Student: The target is the RsaL-like HTH domain-containing protein from Devosia.

Target sequence: MLTKDDILALRGDLNESQQKFASRFGLTQTAVSRWETEGPPQKGLVAMALEKLRARTPATPSSEEVA

Starting minibinder: MDLDEEDERYLRKLIKRILRELAKRANITPAMLKLIIEIAKDIWRKRSRGKDPKKRVDEFFRRFKEAFEDYLEEVARDRRRRRRRRRRR

The predicted pose of the binder on its target:
Amino acid sequence: MLTKDDILALRGDLNESQQKFASRFGLTQTAVSRWETEGPPQKGLVAMALEKLRARTPATPSSEEVA
Amino acid sequence: MDLDEEDERYLRKLIKRILRELAKRANITPAMLKLIIEIAKDIWRKRSRGKDPKKRVDEFFRRFKEAFEDYLEEVARDRRRRRRRRRRR
């Protein structure tokens, strides 16, 4: 199941603001802020869309060399 | 008919018609519409593997309607919180 931490990680992997991330779903920054503090929806189209977006967003383990 | 491929093409056309009408009301973006189509295909393929085509169609619409209503609730909740924030100082 997706958690608020999963949302933070996904948006970070996409390198998007809350507003830009929310626009993917036709929602505002307020919805994403709530997901990141209280948790995302666990069922319905939003939950399913989040899972598909995560599956399409590679999290390359060695892509960052900022250290 | 027995062929799932023909059912999938028909379902895709039917879903596009429904979503086109709903998109006018909900301001669904093209990106969200593409995701919704992919989700609908998953619901069709993962649910109702039975041989009764009418029950399969009914189950699909029931599942999809529930999922879409949840989305509309998120939209409504988003709009309600914005109105409440205006009254705060």
């Amino acid at each position: 199941m997706l958690t608020k931490d999963d949302i933070l990680a996904l948006r970070g992997d996409l390198n998007e603001s809350q507003q830009k991330f929310a626009s993917r779903f036709g929602l505002t920054q307020t919805a994403v802020s709530r997901w990141e503090t209280e948790g995302p929806p666990q069922k319905g189209l939003v939950a399913m869309a989040l899972e598909k977006l995560r599956a399409r967003t590679p999290a390359t383990p060695s892509s960052e060399e900022v250290a | 008919m027995d062929l799932d491929e023909e059912d999938e093409r028909y379902l895709r056309k039917l879903i596009k018609r429904i979503l086109r009408e709903l998109a006018k009301r909900a301001n669904i973006t093209p990106a969200m519409l593409k995701l919704i189509i992919e989700i609908a295909k998953d619901i069709w393929r993962k649910r109702s593997r039975g041989k009764d085509p009418k029950k399969r169609v009914d189950e699909f619409f029931r599942r999809f309607k529930e999922a879409f209503e949840d989305y509309l609730e998120e939209v409504a909740r988003d709009r309600r919180r914005r109105r409440r924030r205006r009254r705060r100082r």

Tutor: Every structure and effect on binding here is a computed estimate, presumably reasonable, but not a measurement.

Student: After the binder mutation T29->A, does predicted binding go down?

Tutor: No, it goes up, and this candidate becomes the incumbent. In a binder loop, T29 only grazes target S23 and R24, while alanine grazes S23 and G26. A smaller side chain without a hydroxyl may fit more easily here, though such faint contacts explain little.

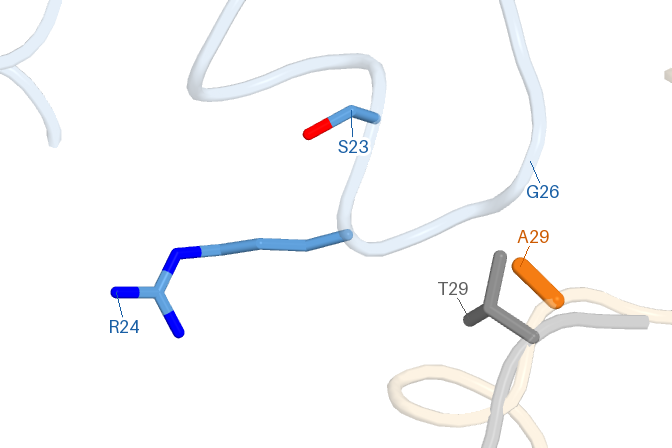
T29->A beside target S23, R24 and G26, with the old side chain gray, the new one orange and target residues blue. Throughout, dashed lines are the polar contacts of just the one model drawn; the text follows the consensus of the predictions, so the two can differ.

Student: Would D78->A make the binder better?

Tutor: Probably not; it looks worse in the prediction. D78, in the binder's third helix, rests against target L27 and T28 and hydrogen-bonds to both the backbone and side chain of T28. Alanine hardly reaches T28 and has no side-chain oxygen to accept those bonds, which likely accounts for the loss.

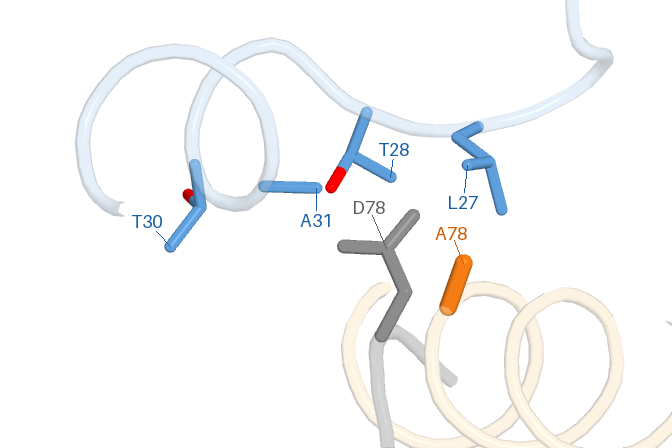
D78->A with target L27, T28, T30 and A31.

Student: Does A29->F give a better or a worse binder?

Tutor: A worse one, by prediction, so alanine stays. Phenylalanine presses against target G26, where alanine only brushes S23 and G26. Closer contact is evidently not enough, and I suspect this loop has trouble accommodating a bulky ring.

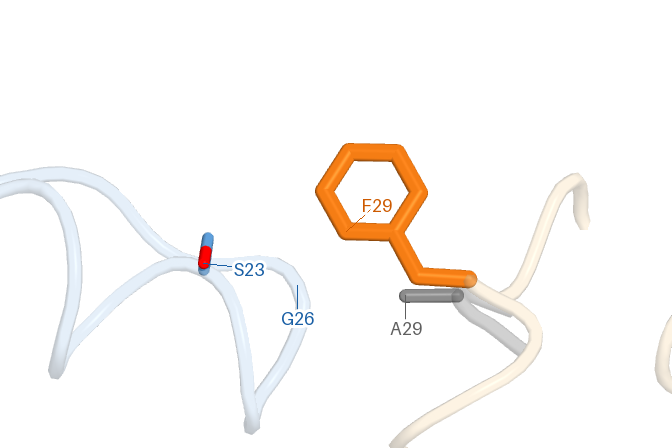
A29->F with target S23 and G26.

Student: Does I36->R make the association less stable?

Tutor: Yes, the modelled association becomes much less stable. I36, in the binder's second helix, lies against target L45, whereas arginine finds no lasting partner on the target. Leucine offers a charge nothing to pair with, so a hydrophobic neighbour probably suits it far better.

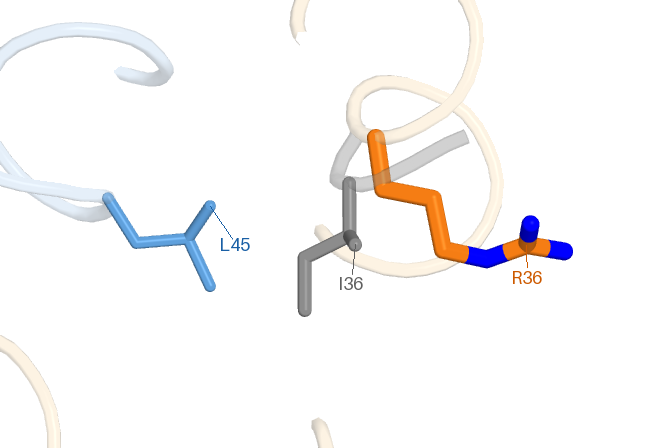
I36->R with target L45.

Student: Tell me whether I18->E/K46->A raises, lowers or preserves binding.

Tutor: It lowers predicted binding. Position 18 in the binder's first helix and position 46 in its second have no stable contact with the target before or after, so the interface offers no explanation. Replacing isoleucine with a charge might disturb the binder's fold, but the two mutations cannot be judged separately.

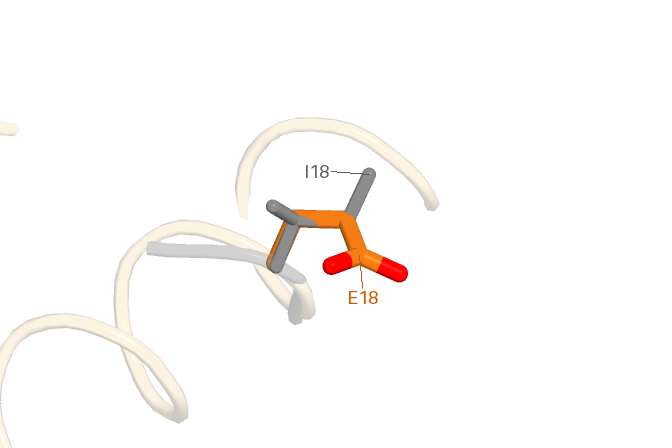
I18->E, with no target residue near enough to draw.

Student: After A67->I, does binding go down?

Tutor: No, it is predicted to stay level, and the incumbent keeps A67. Both side chains fit between the third helix and target G44, L45 and M48, but alanine's backbone hydrogen bond with L45 disappears. Binder L35 also shifts from target L53 to F25, binder F68 leaves target L45, and binder D70 leaves target G44. The extra bulk seems to be absorbed by rearrangement, with no net benefit.

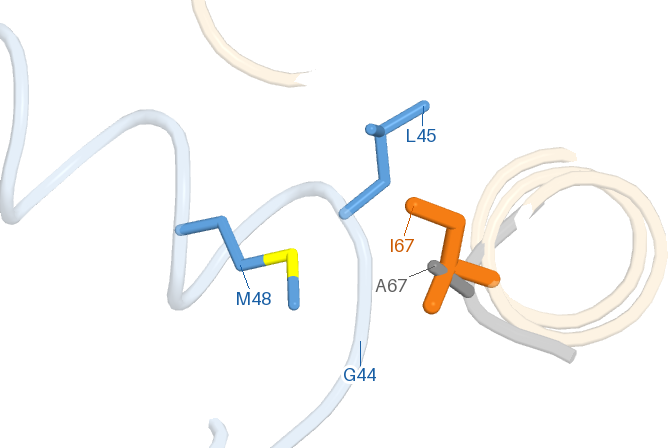
A67->I with target G44, L45 and M48.

Student: Would V75->I improve the binder?

Tutor: Probably not; the prediction looks unchanged, so valine remains. From the third helix, either residue leans on target L27. Both are branched and hydrophobic, and the added carbon reaches no new partner.

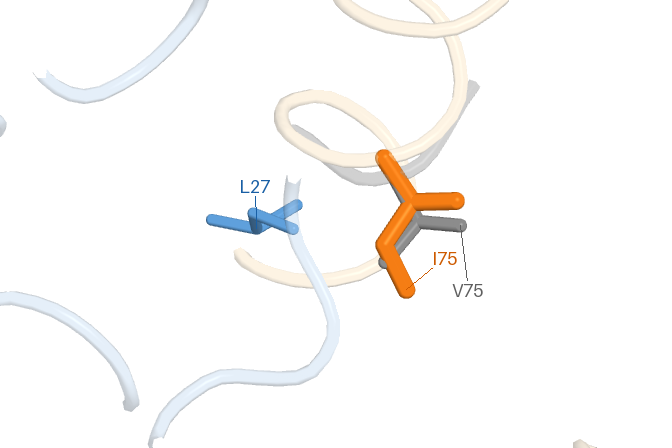
V75->I with target L27.

Student: Is the binder better or worse with F64->Y/R77->P?

Tutor: Far worse, as computed, and the model cannot place it reliably on the target. In the incumbent, F64 touches target L45, and R77 sits near the like charge of target R34. Tyrosine adds a hydroxyl near a hydrophobic contact, while proline could break the third helix, which carries both positions. Either or both could be responsible.

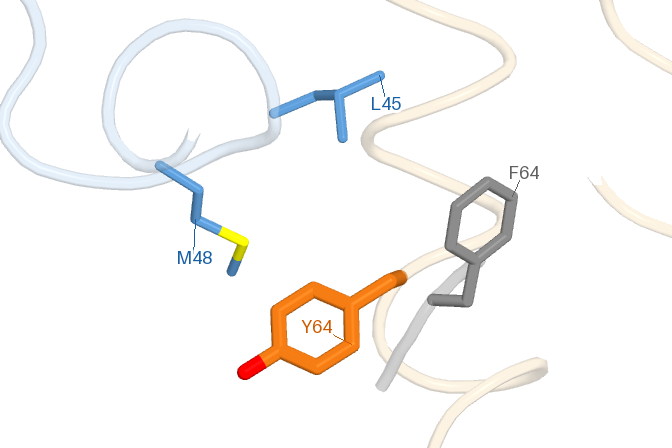
F64->Y with target L45 and M48.

Student: Does Y71->K destabilize the association?

Tutor: Yes, severely in the prediction, which again yields no trustworthy binding arrangement. Y71, in the third helix, nestles against target F25, L45 and V46 and hydrogen-bonds to the F25 backbone. Lysine replaces that broad ring with a flexible, charged chain. I infer that tyrosine is an anchor, although this does not separate the value of its ring from that of its hydroxyl.

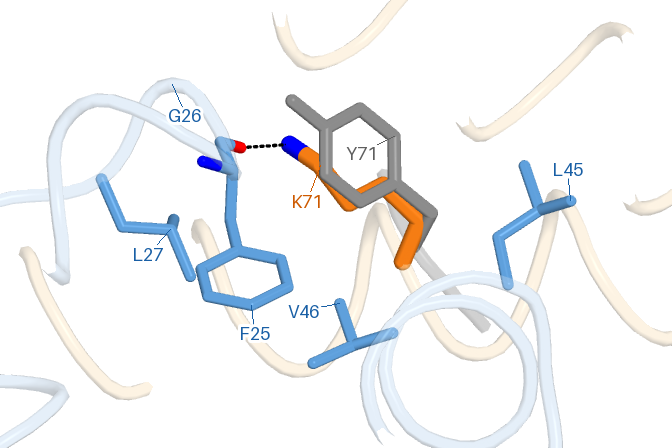
Y71->K with target F25, G26, L27, L45 and V46.

Student: Does R82->K raise, lower or preserve binding?

Tutor: It preserves predicted binding, and the incumbent stands. R82, late in the third helix, only skims target T28, and lysine makes no persistent contact. The positive charge remains, and the lost touch seems too light to matter.

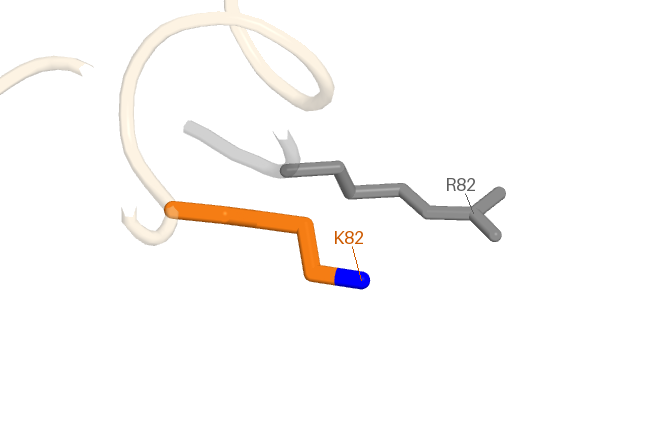
R82->K, with the old binder laid onto the new pose and no target residue near enough to draw.

Student: After A29->P, is binding going down?

Tutor: No, the model has it going up, making this the new incumbent. Alanine's faint contacts with target S23 and G26 give way to proline settling against F25 and G26. That comes despite binder L35 losing target L53 and binder Y71 losing its packing on target F25. Proline is compact and restricts the backbone, so it may hold the loop in a useful shape. A preference for a compact, nonpolar residue would also fit alanine outdoing both threonine and phenylalanine.

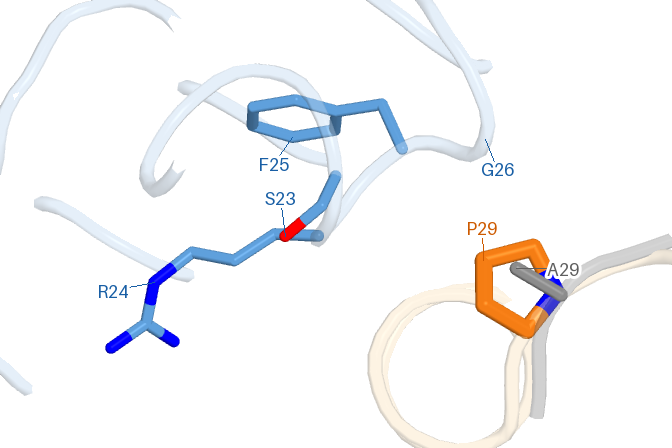
A29->P with target S23, R24, F25 and G26.

Student: Would L35->V/E74->G make a better binder?

Tutor: Probably not; the prediction is much worse. In the second helix, L35 touches target A49, and valine adds M48 and K52. In the third, E74 lies against target P41 and V46, whereas glycine scarcely meets L27. Binder I39, F64 and A67 also lose contact with target A49, L45 and G44, respectively. Glycine removes a side chain and may loosen the helix, but valine also favors helices less than leucine does, so I cannot blame either alone.

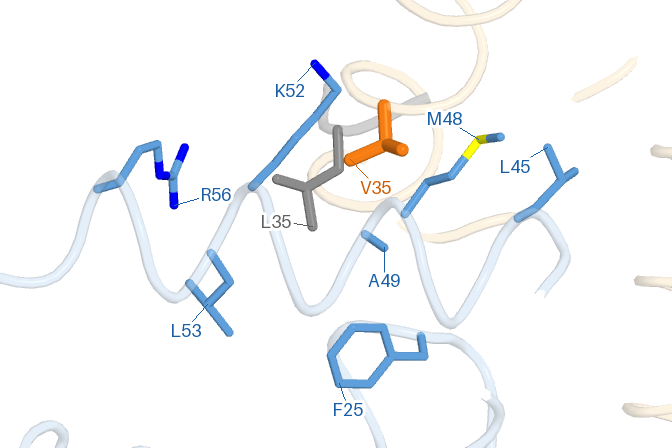
L35->V with target F25, L45, M48, A49, K52, L53 and R56.

Student: Does D58->A leave us with a better or a worse binder?

Tutor: Neither; the predictions are comparable, so D58 is kept. At this position in the third helix, neither aspartate nor alanine engages the target, and the charge appears dispensable.

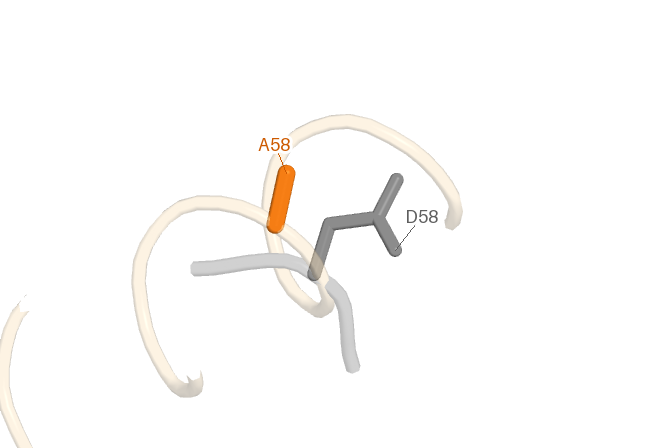
D58->A, with no target residue within drawing range.

Student: Does D78->M make the complex less stable?

Tutor: Yes, it is expected to be less stable. Methionine keeps aspartate's packing against target L27 and T28 but loses the hydrogen bonds to T28. Binder F64, D70 and E74 also lose touch with target L45, K43 and V46, respectively. Since both alanine and methionine fall short, the site probably needs hydrogen bonding as well as filled space.

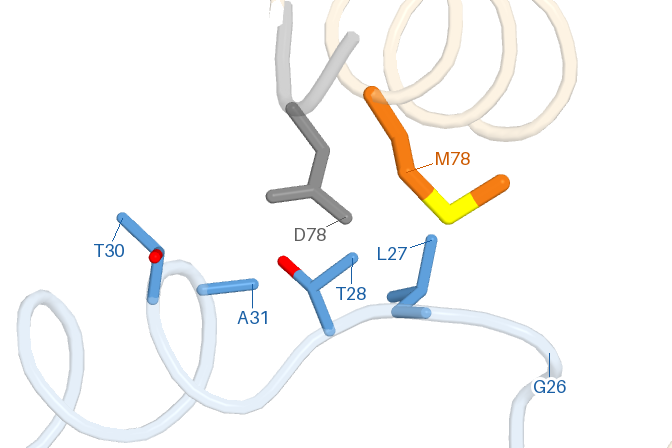
D78->M with target G26, L27, T28, T30 and A31.

Student: Indicate whether E38->A/I43->M raises, lowers or preserves binding.

Tutor: It raises predicted binding, and both mutations enter the incumbent. In the second helix, alanine keeps the contact that E38 makes with target K52, and methionine reaches target M48, which I43 does not steadily touch. Binder D70 also gains a salt bridge with target K43, and binder R77 is no longer close to the like charge of target R34. Methionine's longer, flexible chain plausibly extends the hydrophobic interface, but neither mutation appears alone, so the credit goes to the pair.

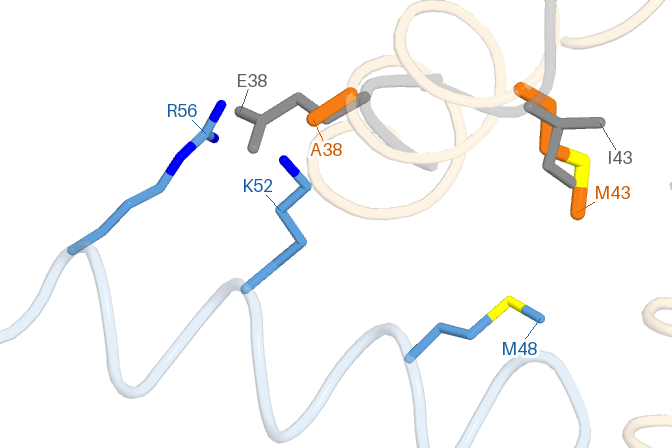
E38->A/I43->M with target M48, K52 and R56.

Student: After D70->I/R88->P, does binding drop?

Tutor: No, computed binding holds level, and the pair is not adopted. In the third helix, isoleucine keeps D70's packing against target K43 and G44 but cannot form its salt bridge with K43. Position 88, near the binder's end, stays off the target either way. The salt bridge therefore seems nonessential, unless the added hydrophobic surface or the proline compensates.

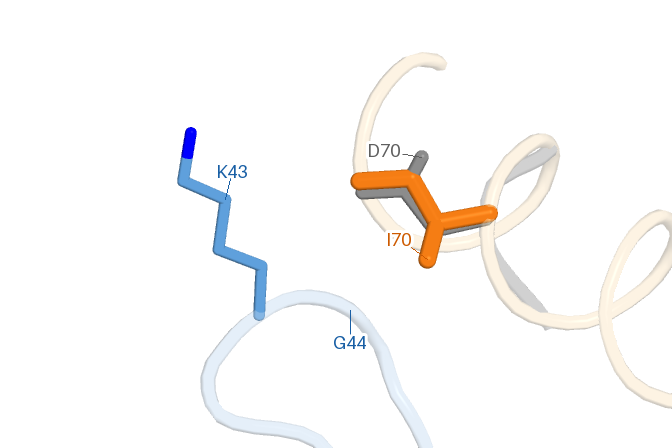
D70->I with target K43 and G44.

Student: Would L11->I/F61->V make the binder better?

Tutor: Probably not; it looks far worse in the model. Neither position 11 in the first helix nor position 61 in the third holds a contact with the target, before or after. Yet binder M43 leaves target M48, binder D70 loses its salt bridge with target K43, and binder R81 stops packing on target R34, whose like charge is again near binder R77. Reshaping these hydrophobic side chains may upset the packing between the binder's helices, though each mutation's share is unknown.

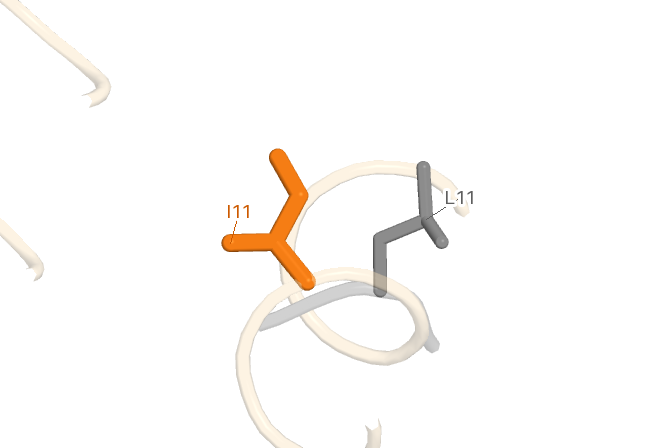
L11->I, with no target residue close enough to show.

Student: Does M32->Q turn it into a better or a worse binder?

Tutor: A much worse one, by prediction. M32, in the second helix, spans target F25, L45 and A49 and makes a backbone hydrogen bond with R24. Glutamine retains only the F25 contact, while binder P29 loses target F25 and binder A31 loses target R24. Glutamine is similar in length, so its polar amide is the likely misfit in this hydrophobic patch.

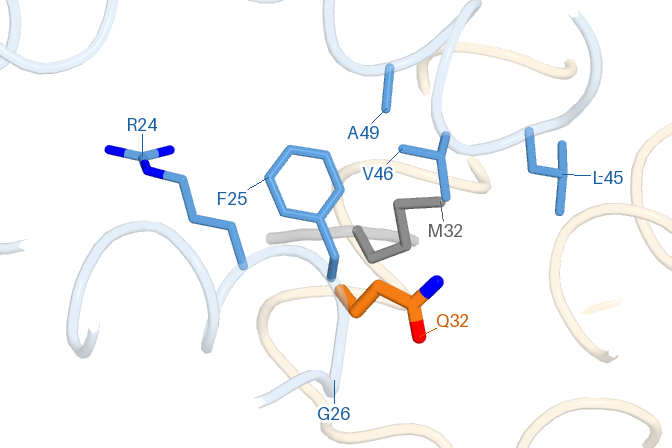
M32->Q with target R24, F25, G26, L45, V46 and A49.

Student: Which design is best overall?

Tutor: The incumbent, carrying T29->P/E38->A/I43->M relative to the start. It is predicted to be far better than the starting binder, and its interface is modelled with confidence.

Final sequence: MDLDEEDERYLRKLIKRILRELAKRANIPPAMLKLIIAIAKDMWRKRSRGKDPKKRVDEFFRRFKEAFEDYLEEVARDRRRRRRRRRRR

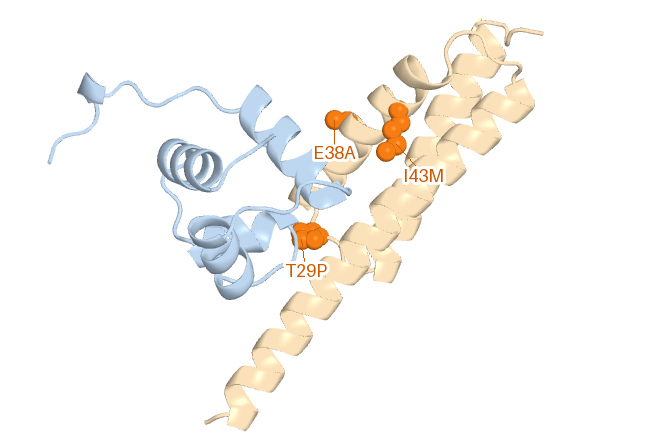
The whole final complex, with the target pale blue, the binder pale orange and the side chains that differ from the start as orange spheres.

Student: What does this target want from a binder?

Tutor: The predictions favor a hydrophobic cover over target F25, L45, V46, M48 and A49. Binder M32, I36 and Y71 have the clearest support, since a polar or charged replacement at each is very costly. Binder L35, I39, F64, A67 and F68 complete that surface, though their individual importance is less certain.

Around it, the predictions favor a compact proline at binder position 29 and an aspartate at 78 to hydrogen-bond with target T28. They also favor A38 and M43 together, facing target K52 and M48. Binder D42 forms a salt bridge with target K52, but its value is untested. Isoleucine is tolerated at binder positions 67 and 75, as are alanine at 58 and lysine at 82, all without gain.

Avoid phenylalanine at 29, charges or amides in the hydrophobic patch, and losing the hydrogen bonds at 78. The paired mutations also suggest caution with proline or glycine where the third helix faces the target, and with changes to hydrophobic residues that may support the binder's fold even though they do not touch the target.